# Side-chain swaps in a minibinder against a MobA-like NTP transferase domain

Target, a MobA-like NTP transferase domain-containing protein from a Bacteroidota bacterium: MKITCSVIILAAGNSARMGQIKFTLRMKDGKTFLEHIIEQFSEFGCKEIVVVVNRNGYSFLEQHSFRFNNNVHIIVNEHPEYGRFYSLKQGLPGVSGGQFVFIHNADNPFVEKSVLEDLYAAREEAAIIKPVHKGKGGHPVLIADKIRSAILAVTENDIRLDDFLRKYAQKKITTGSEKIHVNVNTKEDLRKLDLFSND

Starting design, an 88-residue minibinder: SKIEKLIKEIFTEEFLKELKEEFGKEGEKTLEMLGEFVREAVEEGDKIEAENAAILIEDLIEEAKDKPQFKEKVEKLKELLEEVKKLI

Predicted structure:
């Protein structure tokens, strides 16, 4: 079956915060968070894989000679202080029209095939499909093309993504995976994730 | 060791306070995570942790290099980076 979706990987962070290159940290297998994320969306069959970084993140990727397939596009957000909505808006031109679009955060190295499959299967049920585990929402989130078009039409820069999305119908998909909530903030978080990824 | 001396010179309450004021809790967490990576790189000979330490040192240097209050710490961080890279 041919997949008609793409992904925006948000890795630009916020310029008021340090540690925005966490996507370059290595797991115990020696691969970075970013490499793990790209591999999973590529294996799922995403047509375009867009990574939105800040200038520091771009310089890091250049300096360490990262090489990706030609369907992976690195986009620099020069104004990460404008937040996640602006980052997403900068990345969306890299996605062909008529695509469903995953939105994923680079600080979570786990992208599970079963979660992607469940989200994609529900793609026609609402404009926004999001995973829920034990009553708490997580990532990635799937958006319909009309939301892509609507975001690209916005001219304001300081909009909160959650506020914008609240205007649209959302479908919650229950998943057994707690990994949809991952946000690595400490060394202990990273150790716990390495343990689970090795089984 | 040279790494231990550099860690003591870098991981001061003054530097932690300055990082928290400039970068918030993420600055504090980054320095704490760096300390753990360096400790494991040295004590366990863990080359992956040494690479992760180098990554965080580079991030700290890049974010702090243009801020005058960090000038001396940036030089210490550059020295630490050189020593940590020897462990990789």
């Amino acid at each position: 079956m041919k997949i008609t979706c793409s992904v925006i990987i948000l890795a630009a962070g916020n310029s008021a915060r340090m540690g925005q290159i966490k996507f370059t940290l290595r797991m115990k297998d020696g691969k970075t968070f970013l490499e793990h994320i790209i591999e999973q969306f590529s294996e799922f069959g995403c047509k375009e894989i867009v990574v939105v970084v800040n200038r520091n993140g771009y310089s890091f990727l250049e300096q360490h000679s990262f090489r990706f397939n030609n369907n992976v596009h690195i986009i620099v957000n020069e104004h990460p202080e404008y937040g996640r909505f602006y980052s997403l808006k900068q990345g969306l031109p890299g996605v062909s029209g008529g695509q469903f679009v995953f939105i994923h955060n680079a600080d979570n190295p786990f992208v599970e095939k079963s979660v992607l499959e469940d989200l994609y299967a529900a793609r026609e049920e609402a404009a926004i499909i999001k995973p829920v585990h034990k009553g708490k929402g997580g990532h990635p989130v799937l958006i319909a093309d009309k939301i892509r078009s609507a975001i690209l039409a916005v001219t304001e820069n300081d909009i909160r993504l959650d506020d914008f999305l609240r205007k649209y119908a959302q479908k919650k998909i229950t998943t057994g995976s707690e990994k949809i909530h991952v946000n690595v903030n400490t060394k202990e978080d990273l150790r716990k994730l390495d343990l689970f990824s090795n089984d | 060791s040279k790494i231990e001396k550099l860690i003591k010179e870098i991981f001061t309450e003054e530097f932690l306070k300055e990082l928290k004021e400039e970068f918030g809790k993420e600055g504090e967490k980054t320095l704490e995570m760096l300390g753990e990576f360096v400790r494991e790189a040295v004590e366990e000979g863990d080359k992956i942790e040494a690479e992760n330490a180098a990554i965080l040192i580079e991030d700290l240097i890049e974010e702090a290099k243009d801020k005058p209050q960090f000038k001396e710490k940036v030089e210490k961080l550059k020295e630490l980076l050189e020593e940590v890279k020897k462990l990789i």

The site took in the target's loop around M18, the stretch running on to K28, the nearby F60, and a second patch from N185 to R191. Binder helix 4 lay along target I21 to K28, helix 3 reached the second patch, and both joined helix 2 around target M18. All structures and binding effects here were computed, and only experiments could confirm them.

## 1. T30I and N52D

The first round combined T30I and N52D. Binder T30 had rested against target M18, while binder N52 touched target L25 and R26 and hydrogen-bonded to the R26 backbone. The pair was predicted to weaken affinity greatly, and the starting design remained the current lead.

No reliable pose emerged. Aspartate lacks asparagine's side-chain hydrogen-bond donor, which may have mattered, but the swaps' effects could not be separated.

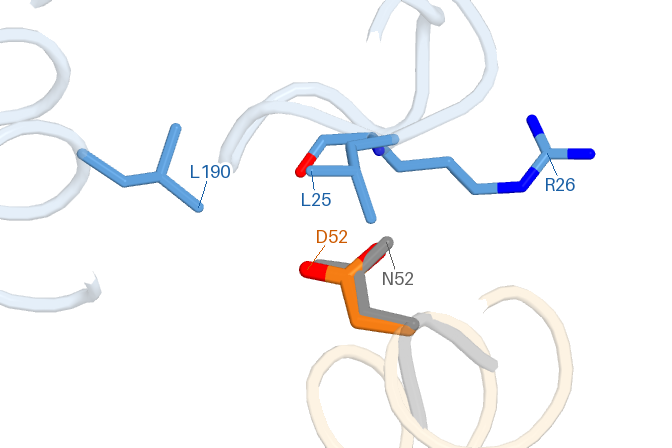
N52D, overlaid on the earlier pose near target L25, R26 and L190, with the old side chain gray, the new one orange and target residues blue. Each close-up shows one of several predicted models, with close polar atoms joined by dashes; the discussion ignores those that don't recur across predictions.

## 2. E51W

E51W replaced a glutamate that lay against target R26 and formed a salt bridge with it. Were the binder to take on this swap, the expected result would be essentially no change in binding, so it was not kept.

The tryptophan hydrogen-bonded to the backbone of target T24 and touched R26, F60 and H64, while binder N52 stopped packing against R26. The new contacts probably just offset what was lost.

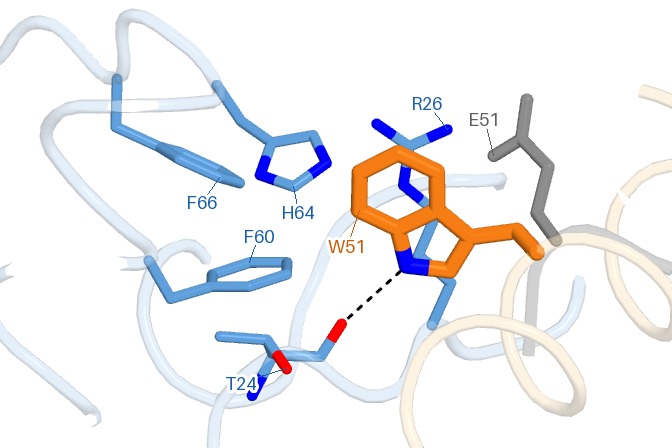
E51W beside target T24, R26, F60 and H64.

## 3. T30F and I48S

T30F enlarged the side chain facing target M18, and I48S shrank the one resting on target K28. The variant's predicted grip was far looser than before, and it was dropped.

The binder could not be placed with confidence. Crowding near M18 and the loss of nonpolar surface beside K28 were both plausible causes.

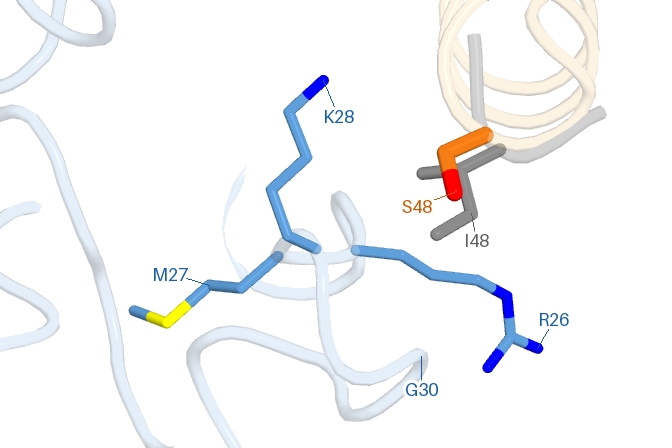
I48S with target R26, M27, K28 and G30.

## 4. M33T

M33T altered a helix 3 methionine that packed against target T186 and K187. The change hurt computed binding severely and was discarded.

There was no dependable pose to inspect, but the loss belonged to this swap alone. Threonine is short, polar and less suited to helices, so it likely could not stand in for methionine's long, flexible chain.

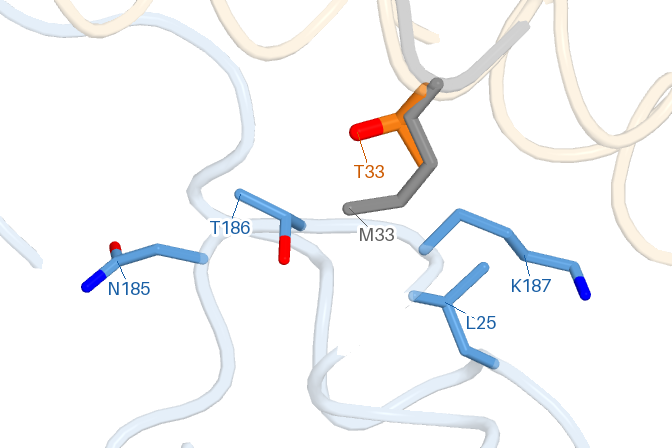
M33T, superimposed on the earlier pose by target L25, N185, T186 and K187.

## 5. E63H

The binder was next modified through E63H, at a helix 4 position that touched target M18 and hydrogen-bonded to target N56. Its predicted affinity rose, and the variant became the current lead.

The pose shifted, with the histidine hydrogen-bonding to the backbone of target S15 and packing against R17 and M18. A flat ring with polar nitrogens seemed to suit this loop, even though binder E26 lost contact with target M18 and binder F37 with target L190.

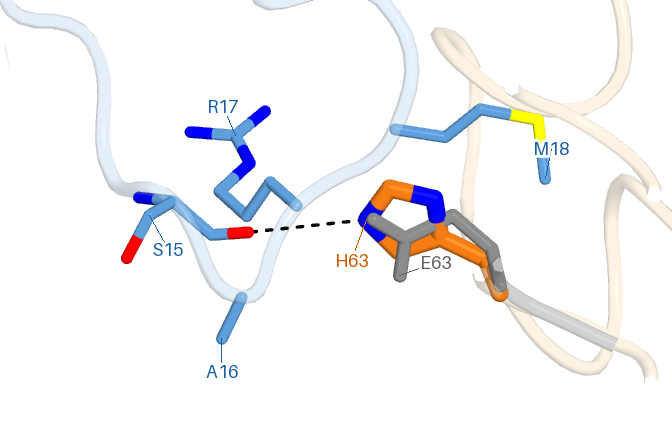
E63H near target S15, R17 and M18, with the old binder overlaid on the new pose.

## 6. E43R and N52P

This round paired E43R, at a position with no consistent target contact, with N52P, which replaced the asparagine bonded to the target's R26 backbone. Modelled affinity weakened sharply, and neither swap was kept.

No trustworthy pose was found. Proline would remove that hydrogen bond and could distort helix 4, making it the likelier cause, although E43R was not tested alone.

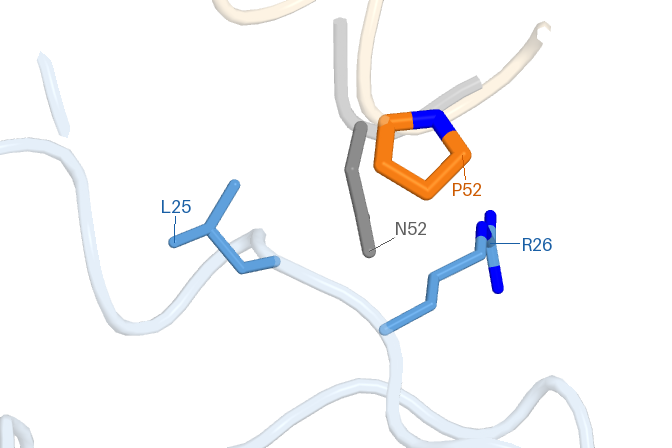
N52P, placed on the earlier pose beside target L25 and R26.

## 7. R39K and D59M

Binder R39 only grazed target L193, whereas binder D59 hydrogen-bonded to the backbone of target G19 and touched I21. With R39K and D59M, the predicted result was a large loss of binding, so the current lead stood.

The lysine made no lasting contact, and the methionine lay against target M18 and I21 without the G19 bond. The pose moved, giving binder E22 and F23 backbone hydrogen bonds with target R17 but breaking the bond from binder H63 to target S15. Losing a polar anchor at position 59 may have unseated the helix.

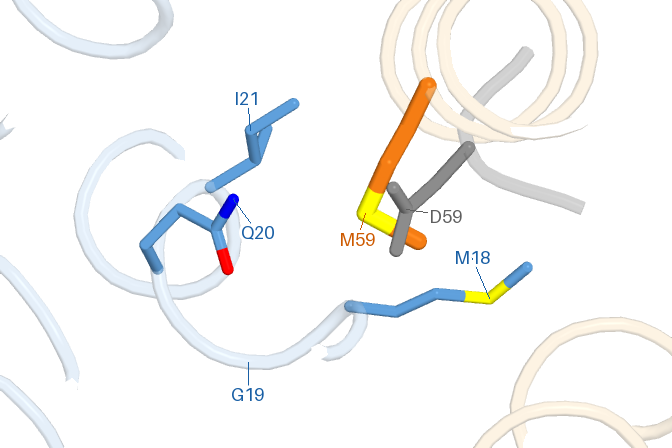
D59M with target M18, G19, Q20 and I21.

## 8. K29Q and M33T

K29Q was tried together with M33T. In the current lead, binder K29 brushed target N185 and L190, and binder M33 packed against target V184, N185 and L190. The variant's expected grip was looser than before, and it was set aside.

In a shifted pose, the glutamine just reached target N185 and the threonine touched only target K187. Binder E26 traded its salt bridge from target K22 to R17. As in round 4, shortening residue 33 was the probable cost, though the loss was smaller in this background.

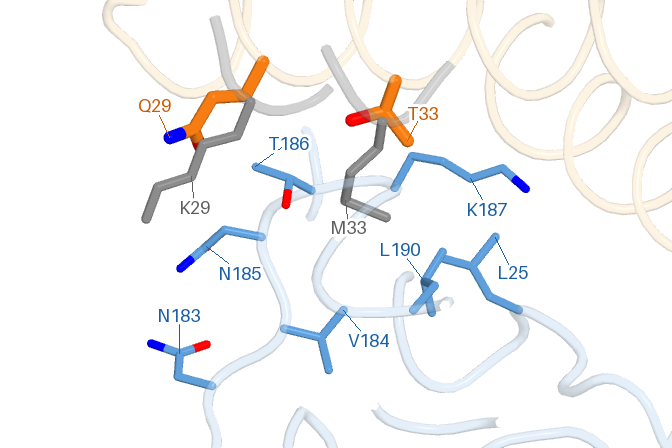
M33T and K29Q by target V184, N185, T186, K187 and L190.

## 9. K29E and I48Y

K29E reversed the charge of the lysine that skimmed target N185 and L190, and I48Y replaced an isoleucine now touching target R26, K28 and G30. The change helped predicted binding, and both swaps entered the current lead.

The glutamate hardly touched target N185, the tyrosine lay along target R26, M27 and K28, and binder E26 lost its salt bridge to target K22. An aromatic ring can cover the nonpolar stems of arginine and lysine, while added negative charge might suit this basic site. Either could have supplied the gain.

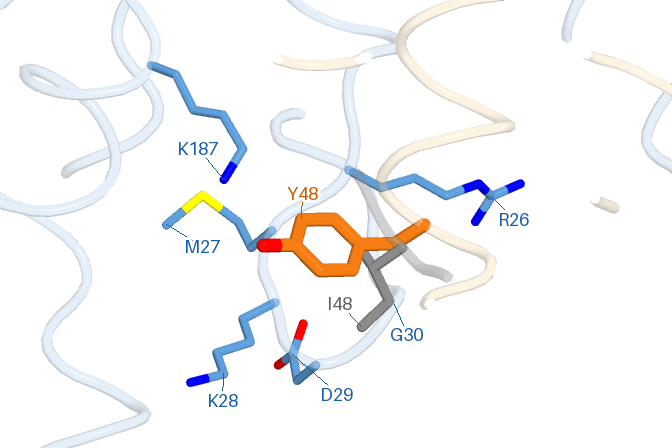
I48Y alongside target R26, M27, K28 and G30.

## 10. Y48I and D59Q

Y48I restored isoleucine where tyrosine had covered target R26 to K28, and D59Q replaced the aspartate bonded to target G19. Predicted affinity fell, so the current lead kept Y48 and D59.

The isoleucine touched target R26 and G30, and the glutamine kept the contact with target I21 but not the G19 bond. Despite new contacts at target R17 and L25, binder H63 lost its bond to target S15 and binder I55 left target I21. The decline could have come from either swap.

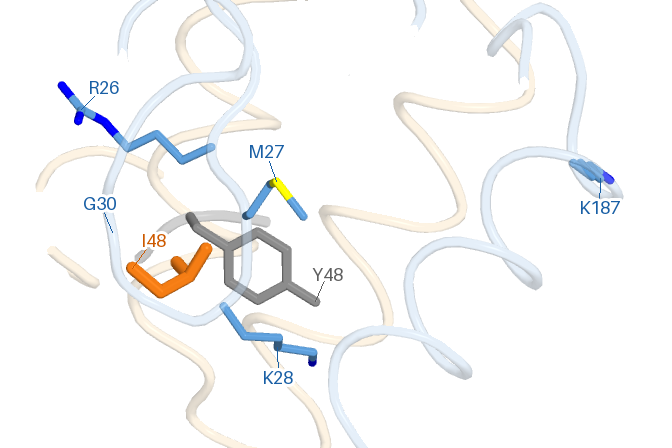
Y48I with target R26, M27, K28 and G30.

## 11. F23Y and T30W

F23Y and T30W enlarged binder side chains that both packed against target M18. The pair weakened computed affinity and was not adopted.

Both still touched M18, and the tryptophan also reached target G19, so the contacts did not account for the decline. The space around M18 may have been a poor fit for extra bulk.

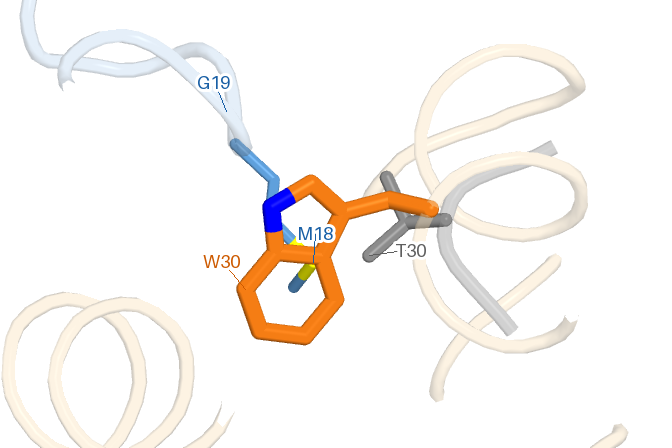
T30W next to target M18 and G19.

## 12. E40L and E51Y

Binder E40 formed salt bridges with target K187 and R191, and binder E51 formed one with target R26. Taking on E40L and E51Y gave a predicted improvement in binding, and both were carried into the current lead.

The leucine had no stable target contact, while the tyrosine packed against target R26 and hydrogen-bonded to the T24 backbone. Binder E29 gained contact with target T186, and binder M33 and E36 with target L190, though some packing at target M27, R26 and K187 was lost. Tryptophan had made a similar T24 bond in round 2 without benefit, so the gain may have owed as much to helix 3 resettling as to the tyrosine.

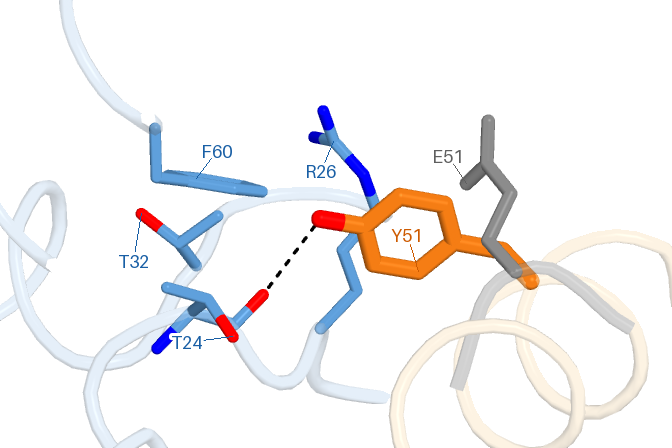
E51Y near target T24, R26 and F60.

## 13. T30F and D59M

T30F, at the threonine facing target M18, was combined with D59M, at the aspartate touching target G19 and I21. The variant's modelled grip was much looser than before, and the current lead was unchanged.

The phenylalanine touched target M18 and Q20, and the methionine met only Q20, giving up the G19 bond. Binder E26 lost its salt bridge to target R17, and binder E29 and M33 left target T186. New hydrogen bonds to target S15 and M18 apparently did not compensate for the disturbance along helix 3 and at position 59.

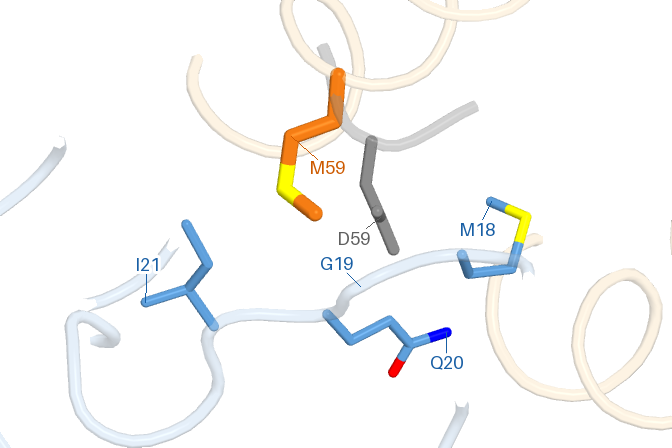
D59M beside target M18, G19, Q20 and I21.

## 14. D59Q

D59Q was then tried alone, again replacing the aspartate that bonded to target G19 and touched I21. The change hurt predicted binding and was left out.

Here the glutamine kept both interactions. However, binder E26 lost its salt bridge to target R17, and binder Y51 and H63 lost their bonds to the target's T24 and S15 backbones. Aspartate's shorter reach or its charge probably helped position the wider interface. This swap might also have been enough to explain round 10.

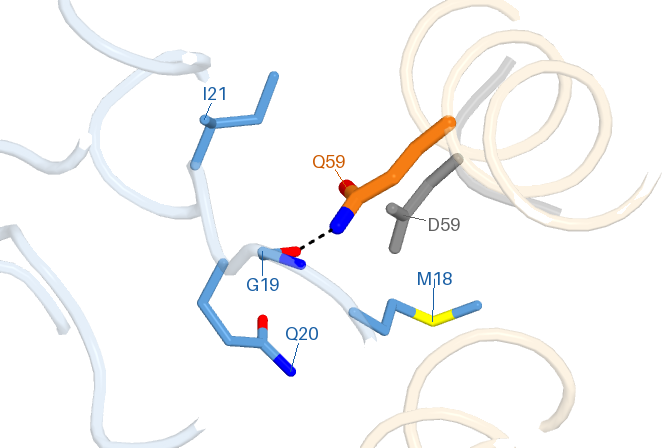
D59Q with target M18, G19, Q20 and I21.

## 15. F23V

F23V changed the helix 2 phenylalanine that rested on target M18. The binder's expected affinity fell, and F23 was retained.

The valine still touched M18 and binder L56 gained contact with target L25, but binder H63 lost its bond to target S15. The larger ring may have helped hold the target loop in place against the binder.

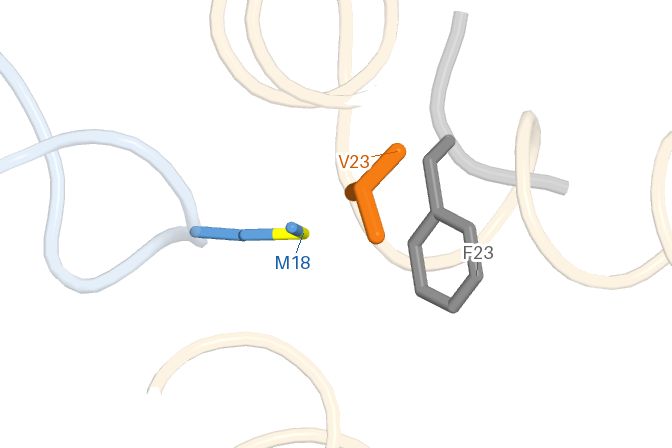
F23V against target M18.

## The final design and what the target favored

The best design overall came from round 12 and carried K29E, E40L, I48Y, E51Y and E63H. It was predicted to bind far better than the start, with a confidently modelled interface.

Final sequence: SKIEKLIKEIFTEEFLKELKEEFGKEGEETLEMLGEFVRLAVEEGDKYEAYNAAILIEDLIEHAKDKPQFKEKVEKLKELLEEVKKLI

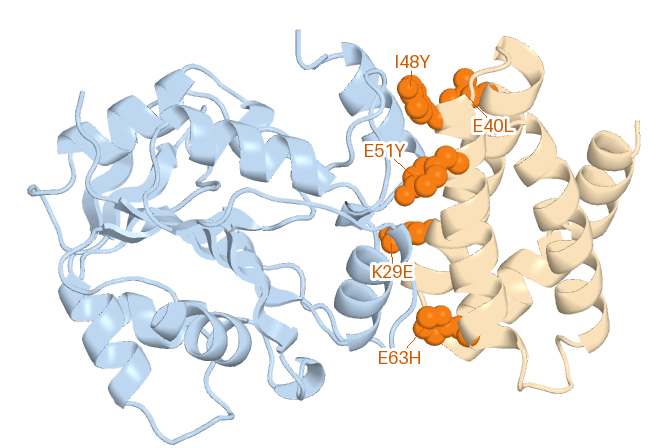
The whole final complex, with the target pale blue, the binder pale orange and side chains that differ from the start shown as orange spheres.

At the target's S15 to I21 loop, the predictions favored binder F23, T30 and L60 around target M18, with binder E26 paired to target R17. They also favored backbone hydrogen bonds from binder H63 to target S15 and from binder D59 to target G19. E63H was the only gain traced to a single swap.

Along target T24 to G30, they favored binder N52 bonded to the target's R26 backbone and the nonpolar binder I55 against target I21, L25 and F60. Tyrosines at binder positions 48 and 51 suited the surface around target R26, though each arrived with a partner swap. At target N185 to L190, the long binder M33 was preferred, flanked by binder E29, E36 and F37, while the salt bridges of binder E40 appeared dispensable.

The predictions argued most directly against shrinking binder F23 or M33 and against lengthening and neutralizing binder D59. Enlarging binder T30, replacing binder N52 and putting serine at binder position 48 also looked unfavorable, but these were only ever tried alongside other swaps.